# Side-chain chemistry at a minibinder interface with a MarR family regulator

A helical surface that mixes small and branched nonpolar side chains with glutamines and charged residues poses a double problem: a binder must cover the hydrocarbon while leaving each polar group a partner or access to water. The site examined here, on a MarR family transcriptional regulator from Oxalobacteraceae, was such a surface. All structures and binding outcomes below came from computation, not experiment.

Target sequence: MASPKKSVKTVSVEATTLYMLAAAHHGVRTQIEAALKQFDLTPIQYTVLSVIEHKPGLSSAALARRFYVSPQNMGQLLTLLEQRGLLTRAENPENRRLLIVNLTEEGRSIQALGAIQMQAVERAALKNVPADSIDAFRDTLSIVVNTLRS

Starting minibinder, 93 residues: SGMTPEELAKRFIDMLQRVFEKARAGEDADGLIDEFVKAVGLSARNSRLLKQSVPEEMKIATDAGFDDGDARGMMEEAAKNLVRLRAYEEAAQ

Modelled complex:
Amino acid sequence: MASPKKSVKTVSVEATTLYMLAAAHHGVRTQIEAALKQFDLTPIQYTVLSVIEHKPGLSSAALARRFYVSPQNMGQLLTLLEQRGLLTRAENPENRRLLIVNLTEEGRSIQALGAIQMQAVERAALKNVPADSIDAFRDTLSIVVNTLRS
Amino acid sequence: SGMTPEELAKRFIDMLQRVFEKARAGEDADGLIDEFVKAVGLSARNSRLLKQSVPEEMKIATDAGFDDGDARGMMEEAAKNLVRLRAYEEAAQ
Repeated sequence: MASPKKSVKTVSVEATTLYMLAAAHHGVRTQIEAALKQFDLTPIQYTVLSVIEHKPGLSSAALARRFYVSPQNMGQLLTLLEQRGLLTRAENPENRRLLIVNLTEEGRSIQALGAIQMQAVERAALKNVPADSIDAFRDTLSIVVNTLRS
Repeated sequence: SGMTPEELAKRFIDMLQRVFEKARAGEDADGLIDEFVKAVGLSARNSRLLKQSVPEEMKIATDAGFDDGDARGMMEEAAKNLVRLRAYEEAAQ
């Protein structure tokens, strides 16, 4: 009951789960866009850099699948980031038809600086969620995302 | 450039704690940030971006009403990223 840190107004009790997800996305997206503007990065551009940093050796095709975009759209996004000097693409030695994407040192630097802002945004968004609930929340969200992906 | 990663992280967290206290008091902290940035020895570009990032991080924390525990967690995560940034800068030299 007396939940002093929980005086955040809630969405209507009649709201569907999908409406609640959309409302959370909208609020977080606004904060993410503001936080990344100083780095000249869109939310998807930053997330692509972050994925490449934490999962090196992904192909552009694997990235397209991971981000639910066409290979053409991912290729265009990667070209823009490459032109900014943030990543490189090179042939996979084991399959020369695949291009492997890696961050440059500047790309890693920008990702590290962006992560400082993004982690603050995430902490702020989750501030009133009990700490011991966060992993279960992430697991549940992952299930929903994977279901919609298929 | 002579600091260990652990010393760098500690100095960054100490600086962030002082900046957070000034932000909660409505006071300017640019001198603290400038002193730290000069001591780290990053490239001019990354030094400028870090000087912009610290006040924005503190604004996020104060607008969200972080208590000391929230703020400490944020600072520890930020320090891990700063250590990575310095390591990338050193590898490029």

The binder approached through its helices 3 and 4 and the loop between them, mainly along the target stretch from Glu105 to Lys127. All mutations were in the binder, and each mutant was made from the running best and compared with it.

## Helix 4 and the target's polar side chains

In the Arg84Ser/Leu85Ile mutant, two neighbors on helix 4 changed. Arg84 had formed a salt bridge with target Glu53, hydrogen-bonded to Gln111 and rested on Ala112, while Leu85 had lain against target Ser109 and Leu113. The pair was predicted to hurt binding severely. No reliable complex emerged. Serine is too short and lacks the charge to replace arginine, a plausible cause, although the altered branching at position 85 may also have mattered.

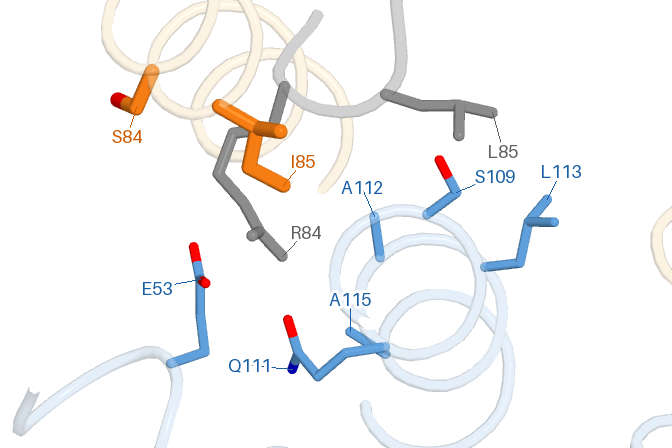
Arg84Ser/Leu85Ile overlaid on the earlier pose near target Glu53, Ser109, Gln111 and Leu113, with old side chains gray, new ones orange and target residues blue. Each close-up shows one of several predicted models, with close polar atoms joined by dashes; the discussion ignores those that don't recur across predictions.

Gly31Glu/Glu77Asp altered a helix 2 glycine with no persistent target contact and shortened the helix 4 glutamate that paired with target Arg123. Modelled affinity improved greatly, and the mutant became the running best. Asp77 kept the salt bridge and also met target Gln119, while Glu31 found no regular partner. The shorter acid may have held its charge in place with less flexibility, and replacing glycine may have steadied helix 2; the two effects were not separated.

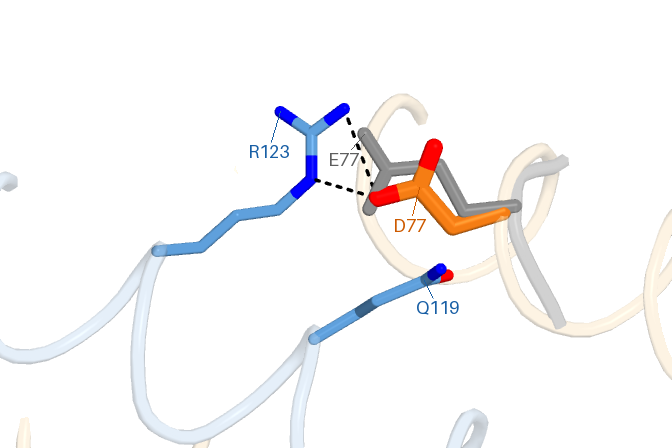
Glu77Asp with target Gln119 and Arg123.

## The two ends of the interface and the polar center

Ala64Val/Tyr88Phe involved opposite ends of the interface. Ala64, on helix 3, had sat against target Ala124, and Tyr88, on helix 4, had hydrogen-bonded to target Glu53 and leaned on Arg108. In this mutant, the computed association was far weaker than in the running best. Phe88 retained target Arg108 but had no hydroxyl for Glu53. Val64 reached target Ala124 and Lys127, while binder Ile60 lost target Val121, suggesting that the bulkier valine may have displaced the end of helix 3.

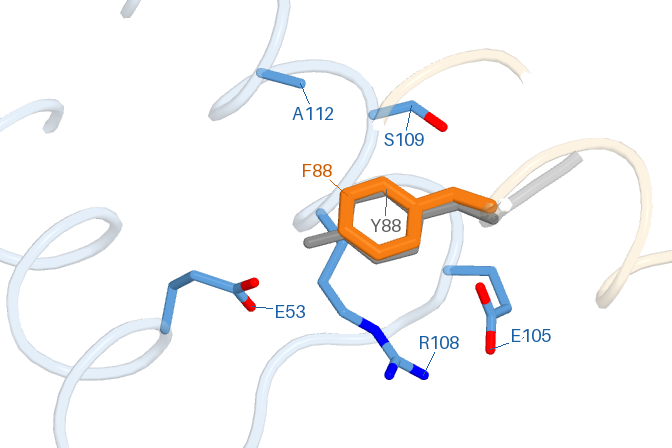
Tyr88Phe among target Glu53, Glu105, Arg108, Ser109 and Ala112.

Ala64Val/Asn81Val combined the same change opposite target Ala124 with replacement of a helix 4 asparagine that had touched target Ala115 and Ile116 and hydrogen-bonded to Gln119. This mutant was predicted to be a much weaker binder than the running best. Val81 contacted target Ala112 and Ile116 but could not supply the hydrogen bond. Although binder Arg45 gained contacts, binder Arg84 lost its bond to target Gln111. Binder Ile60 again parted from target Val121, which cast suspicion on Val64 without isolating it.

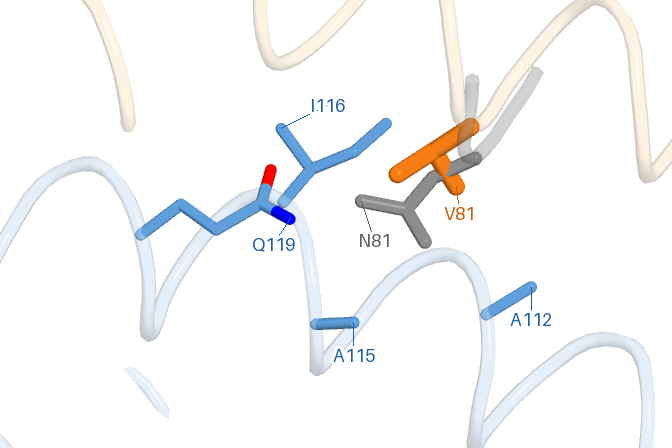
Asn81Val with target Ala112, Ala115, Ile116 and Gln119.

Arg45Glu/Asn81Ala reversed a helix 3 charge that had paired with target Glu106 and trimmed the asparagine bonded to target Gln119. In the models, these mutations hurt binding badly. Glu45 made no lasting contact, Ala81 kept only target Ile116, and binder Arg84 lost its salt bridge to target Glu53. An acid near target Glu105 and Glu106 was probably repelled, possibly compounding the loss at position 81.

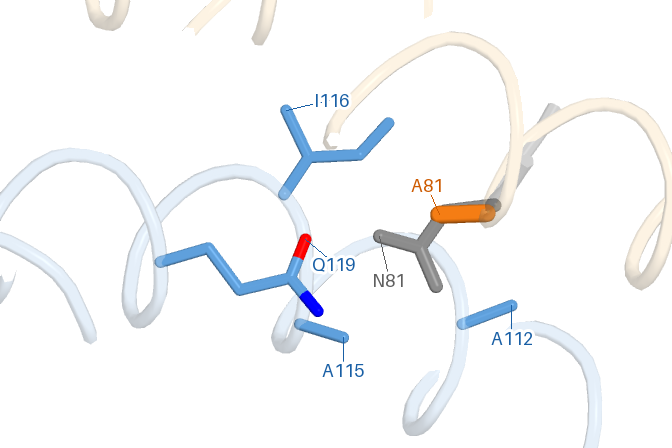
Asn81Ala beside target Ala112, Ala115, Ile116 and Gln119.

Phe66Leu/Asn81Asp gave that same partner of target Gln119 a negative charge and replaced the loop phenylalanine that had covered target Arg123, Ala124 and Lys127. Predicted affinity fell sharply, and the binder could not be placed with confidence. Aspartate resembles asparagine in shape but lacks its side-chain hydrogen-bond donor, and leucine offers less surface than an aromatic ring. Either difference could have been responsible.

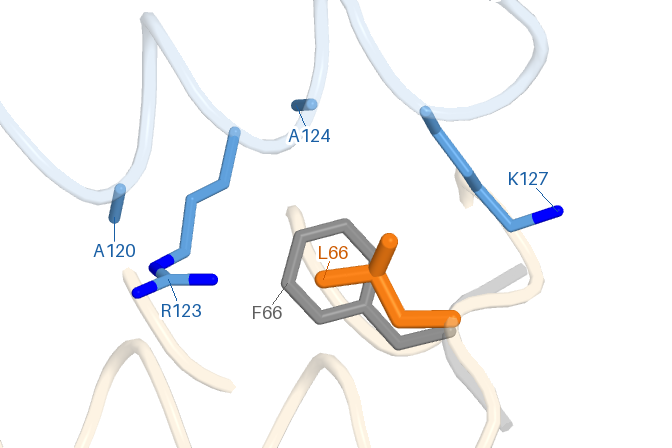
Phe66Leu superimposed on the earlier pose, with target Ala120, Arg123, Ala124 and Lys127.

Met74Ala/Tyr88Ala shortened two helix 4 residues, the methionine lying on target Ala120 and the tyrosine engaging target Glu53 and Arg108. Here the expected interaction was far weaker than in the running best. No well-defined binding mode remained, perhaps because two methyl groups could not fill the space vacated at widely separated points along the helix.

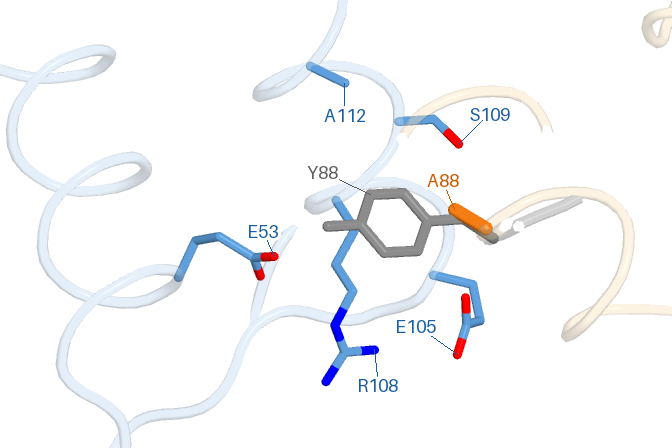
Tyr88Ala with target Glu53, Glu105 and Arg108.

Arg84Glu/Ala91Phe put an acid in place of the arginine paired with target Glu53 and enlarged a helix 4 alanine that had only grazed target Glu105. The mutant was computed to be a far poorer binder than the running best, and its position on the target was uncertain. Repulsion between binder Glu84 and target Glu53 offered a likely explanation, though crowding by the new ring could not be excluded.

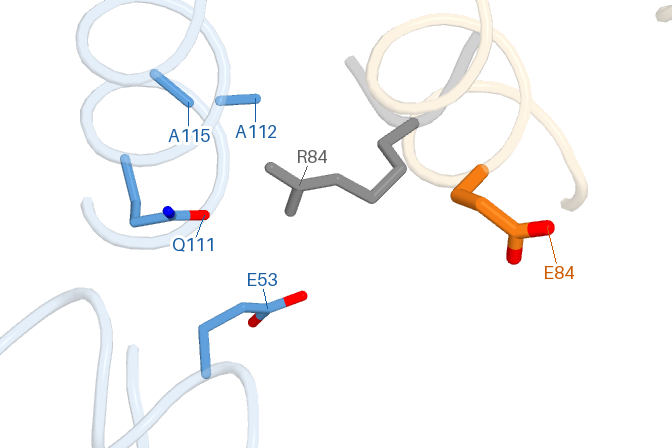
Arg84Glu laid onto the earlier pose near target Glu53, Gln111, Ala112 and Ala115.

## The shared face of helices 3 and 4

Ser53Ala/Gly69Glu replaced a helix 3 serine, which in the running best hydrogen-bonded to target Gln38, and a helix 4 glycine with no stable target contact. The changes were predicted to help binding, and both were carried forward. Ala53 rested against target Gln117, whereas Glu69 had no consistent partner. Both new residues generally favor helices more than those they replaced, so the gain may have reflected a steadier backbone as well as local packing.

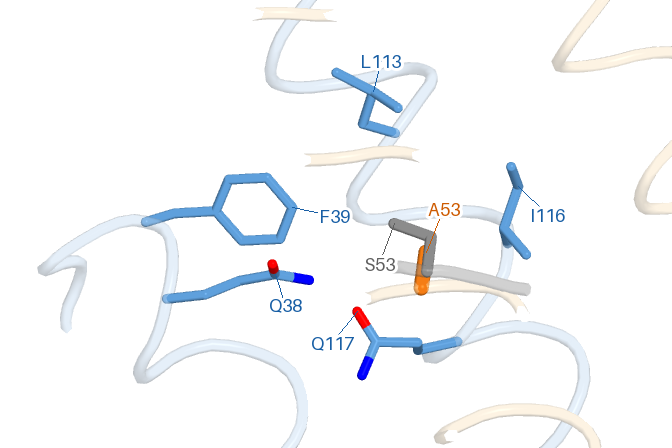
Ser53Ala among target Gln38, Phe39, Leu113, Ile116 and Gln117.

Ala78Leu/Ala92His enlarged two helix 4 alanines that had contacted target Ile116 and Glu105, respectively. Modelled affinity dropped steeply, and no dependable arrangement of the two chains was found. Position 78 faced a branched side chain in the middle of the interface and may have had no room for leucine, although the histidine's share was unknown.

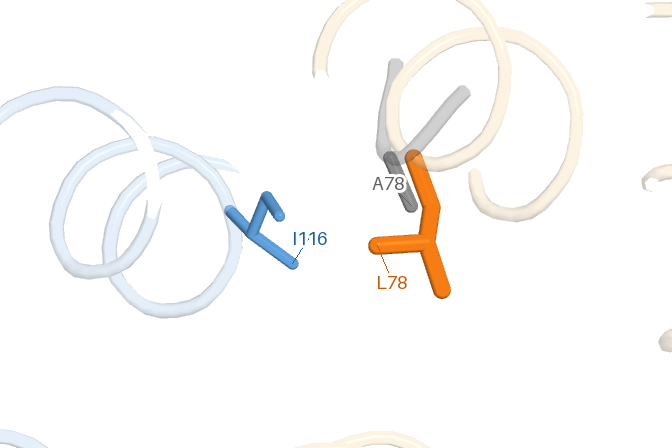
Ala78Leu opposite target Ile116.

Asn81Glu/Tyr88Leu exchanged the residues that hydrogen-bonded to target Gln119 and Glu53, respectively. In this mutant, predicted binding was weaker than in the running best. Glu81 still bonded to target Gln119 and touched Ala115 and Ile116, while Leu88 kept only target Arg108. On helix 3, binder Arg45 and Asn46 gained contacts with target Ser109, but binder Asn46 and Leu50 lost target Leu113. That shift away from nonpolar packing may have outweighed the gains.

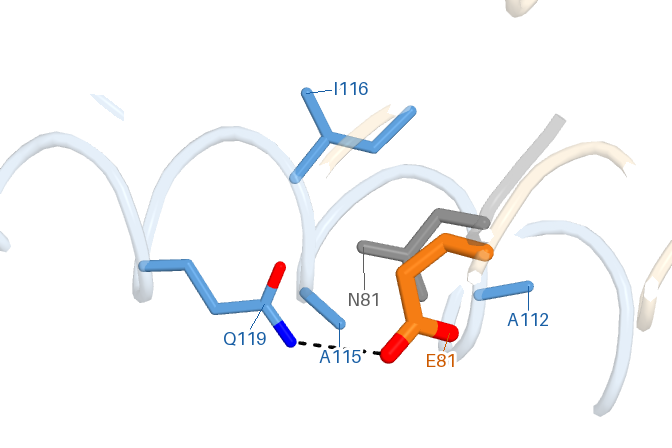
Asn81Glu with target Ala112, Ala115, Ile116 and Gln119.

Ile60Lys/Gly73Val changed the helix 3 isoleucine that covered target Ala120 and Val121 and a helix 4 glycine that made a backbone hydrogen bond with target Arg123. The calculations indicated serious harm to binding and gave no trustworthy complex. Burying a lysine charge against hydrocarbon would probably have been costly, and valine may have obstructed the close approach that glycine allowed.

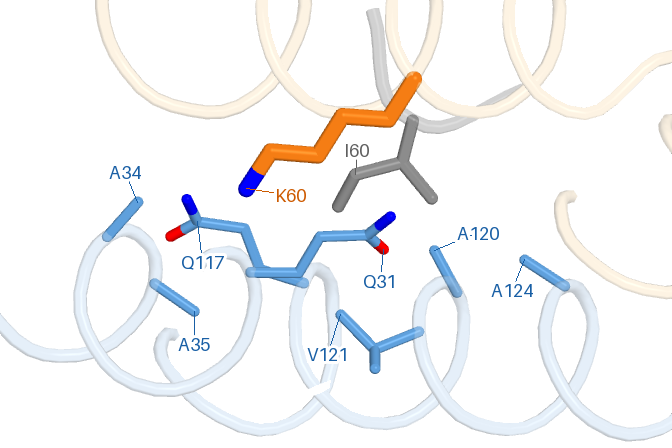
Ile60Lys overlaid on the earlier pose, with target Gln117, Ala120, Val121 and Ala124.

Leu49Gln/Arg84Gly replaced a helix 3 leucine nestled against target Gln38, Phe39 and Leu113, together with the arginine that engaged target Glu53, Gln111 and Ala112. This mutant was expected to bind far more weakly than the running best. As with serine and glutamate at position 84, no convincing pose resulted. The pattern suggested a need for the arginine, but each case included a second mutation, here a polar amide on a largely nonpolar patch.

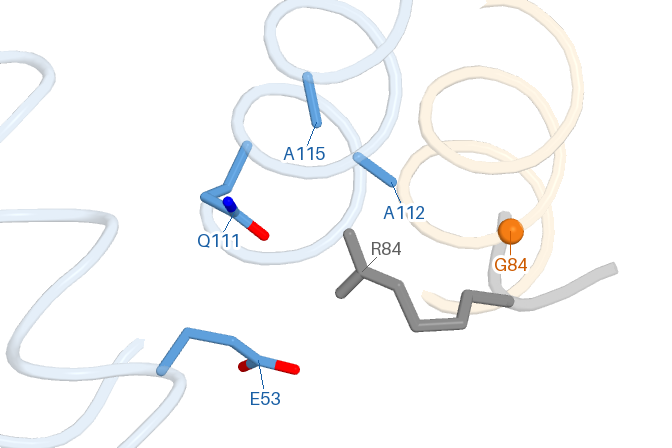
Arg84Gly superimposed on the earlier pose beside target Glu53, Gln111, Ala112 and Ala115.

## The surface around target Ile116 and Ala120

Glu57Leu/Tyr88Ile placed aliphatic residues at the helix 3 glutamate lying on target Ile116 and at the tyrosine contacting target Glu53 and Arg108. The pair was modelled as helping binding and became the running best. Leu57 stayed on target Ile116, plausibly a better match for hydrocarbon than a carboxylate had been. Ile88 lay against target Glu105 and Arg108, and binder Asn46 gained a hydrogen bond to target Ser109. Neither mutation could be credited alone, but the tyrosine's hydrogen bond was evidently dispensable in this setting.

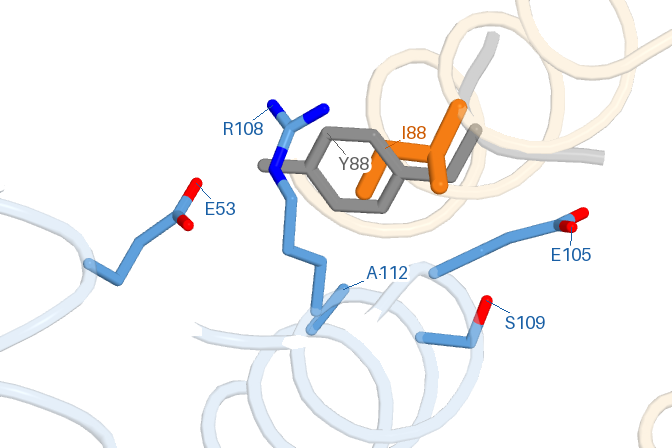
Tyr88Ile among target Glu53, Glu105, Arg108, Ser109 and Ala112.

Leu49Phe/Met74Tyr introduced aromatic rings where leucine had met target Phe39 and Leu113 and methionine had met target Ala120. Computed affinity weakened greatly. Both rings kept those partners, with Phe49 adding target Gln38 and Tyr74 adding target Arg123. However, binder Leu50 lost target Leu113, and binder Asn46 lost its bond to target Ser109. The rigid rings may have made their own contacts at the expense of the surrounding fit.

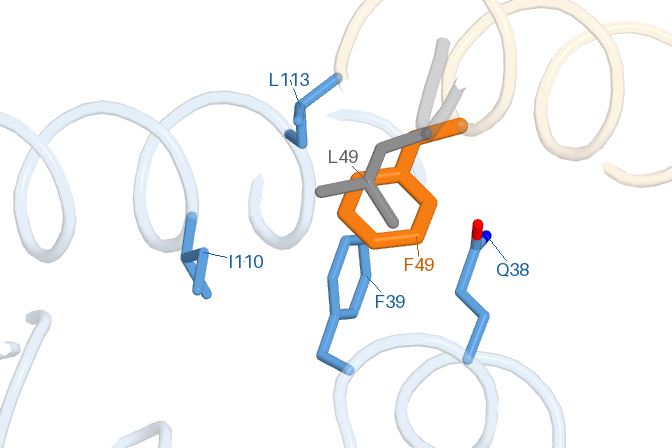
Leu49Phe with target Gln38, Phe39, Ile110 and Leu113.

Leu57His/Met74Asp put polar side chains in place of those covering target Ile116 and Ala120. In this mutant, the predicted interaction was weaker than in the running best. His57 remained against target Ile116 and hydrogen-bonded to its backbone and to target Gln117. Asp74 scarcely reached target Ala120 and Arg123, and binder Ala78 lost target Ile116. The new hydrogen bonds apparently did not repay the loss of nonpolar packing.

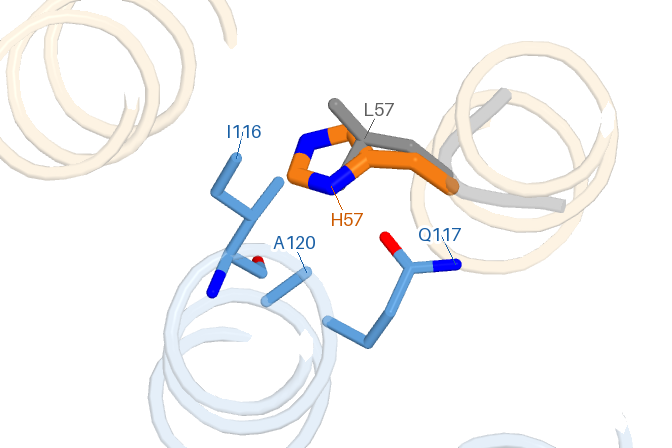
Leu57His beside target Ile116, Gln117 and Ala120.

## The interface as a whole

The best design overall carried Gly31Glu/Ser53Ala/Glu57Leu/Gly69Glu/Glu77Asp/Tyr88Ile. It was predicted to bind far better than the starting design, and its interface was modelled with confidence.

Final sequence: SGMTPEELAKRFIDMLQRVFEKARAGEDADELIDEFVKAVGLSARNSRLLKQAVPELMKIATDAGFDDEDARGMMEDAAKNLVRLRAIEEAAQ

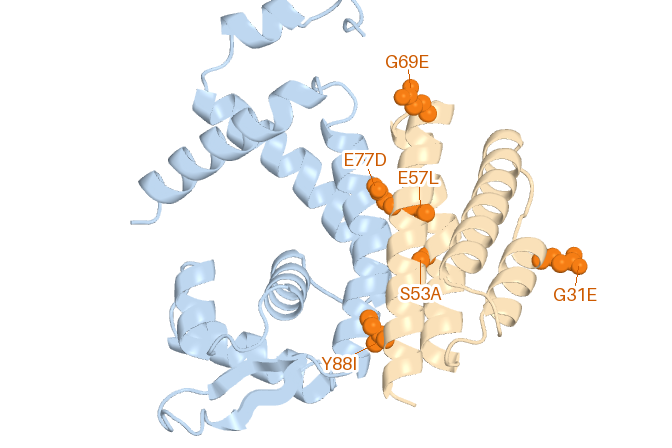
The final complex, with the target pale blue, the binder pale orange and side chains that differ from the start shown as orange spheres.

Because mutations always came in pairs, preferences at single positions remained inferences. The predictions favored a closely fitted nonpolar strip: binder Leu49, Leu50 and Leu85 around target Leu113, binder Leu57 and Ala78 on target Ile116, binder Ile60 and Met74 over target Ala120, and binder Phe66 beside target Ala124. Small residues suited binder positions 53, 64, 73 and 78, isoleucine served at 88, and glutamate was accepted in place of the noncontacting helical glycines at 31 and 69.

Along the margins, the favored design paired binder Arg45 and Arg84 with target Glu106 and Glu53, respectively, binder Asp77 with target Arg123, and the neutral amide of binder Asn81 with target Gln119. The predictions argued against removing or reversing those arginine charges, placing charges at 60 or 74, enlarging the alanines at 64 and 78, or adding aromatic bulk at 49 and 74, even where a new side chain made additional contacts of its own.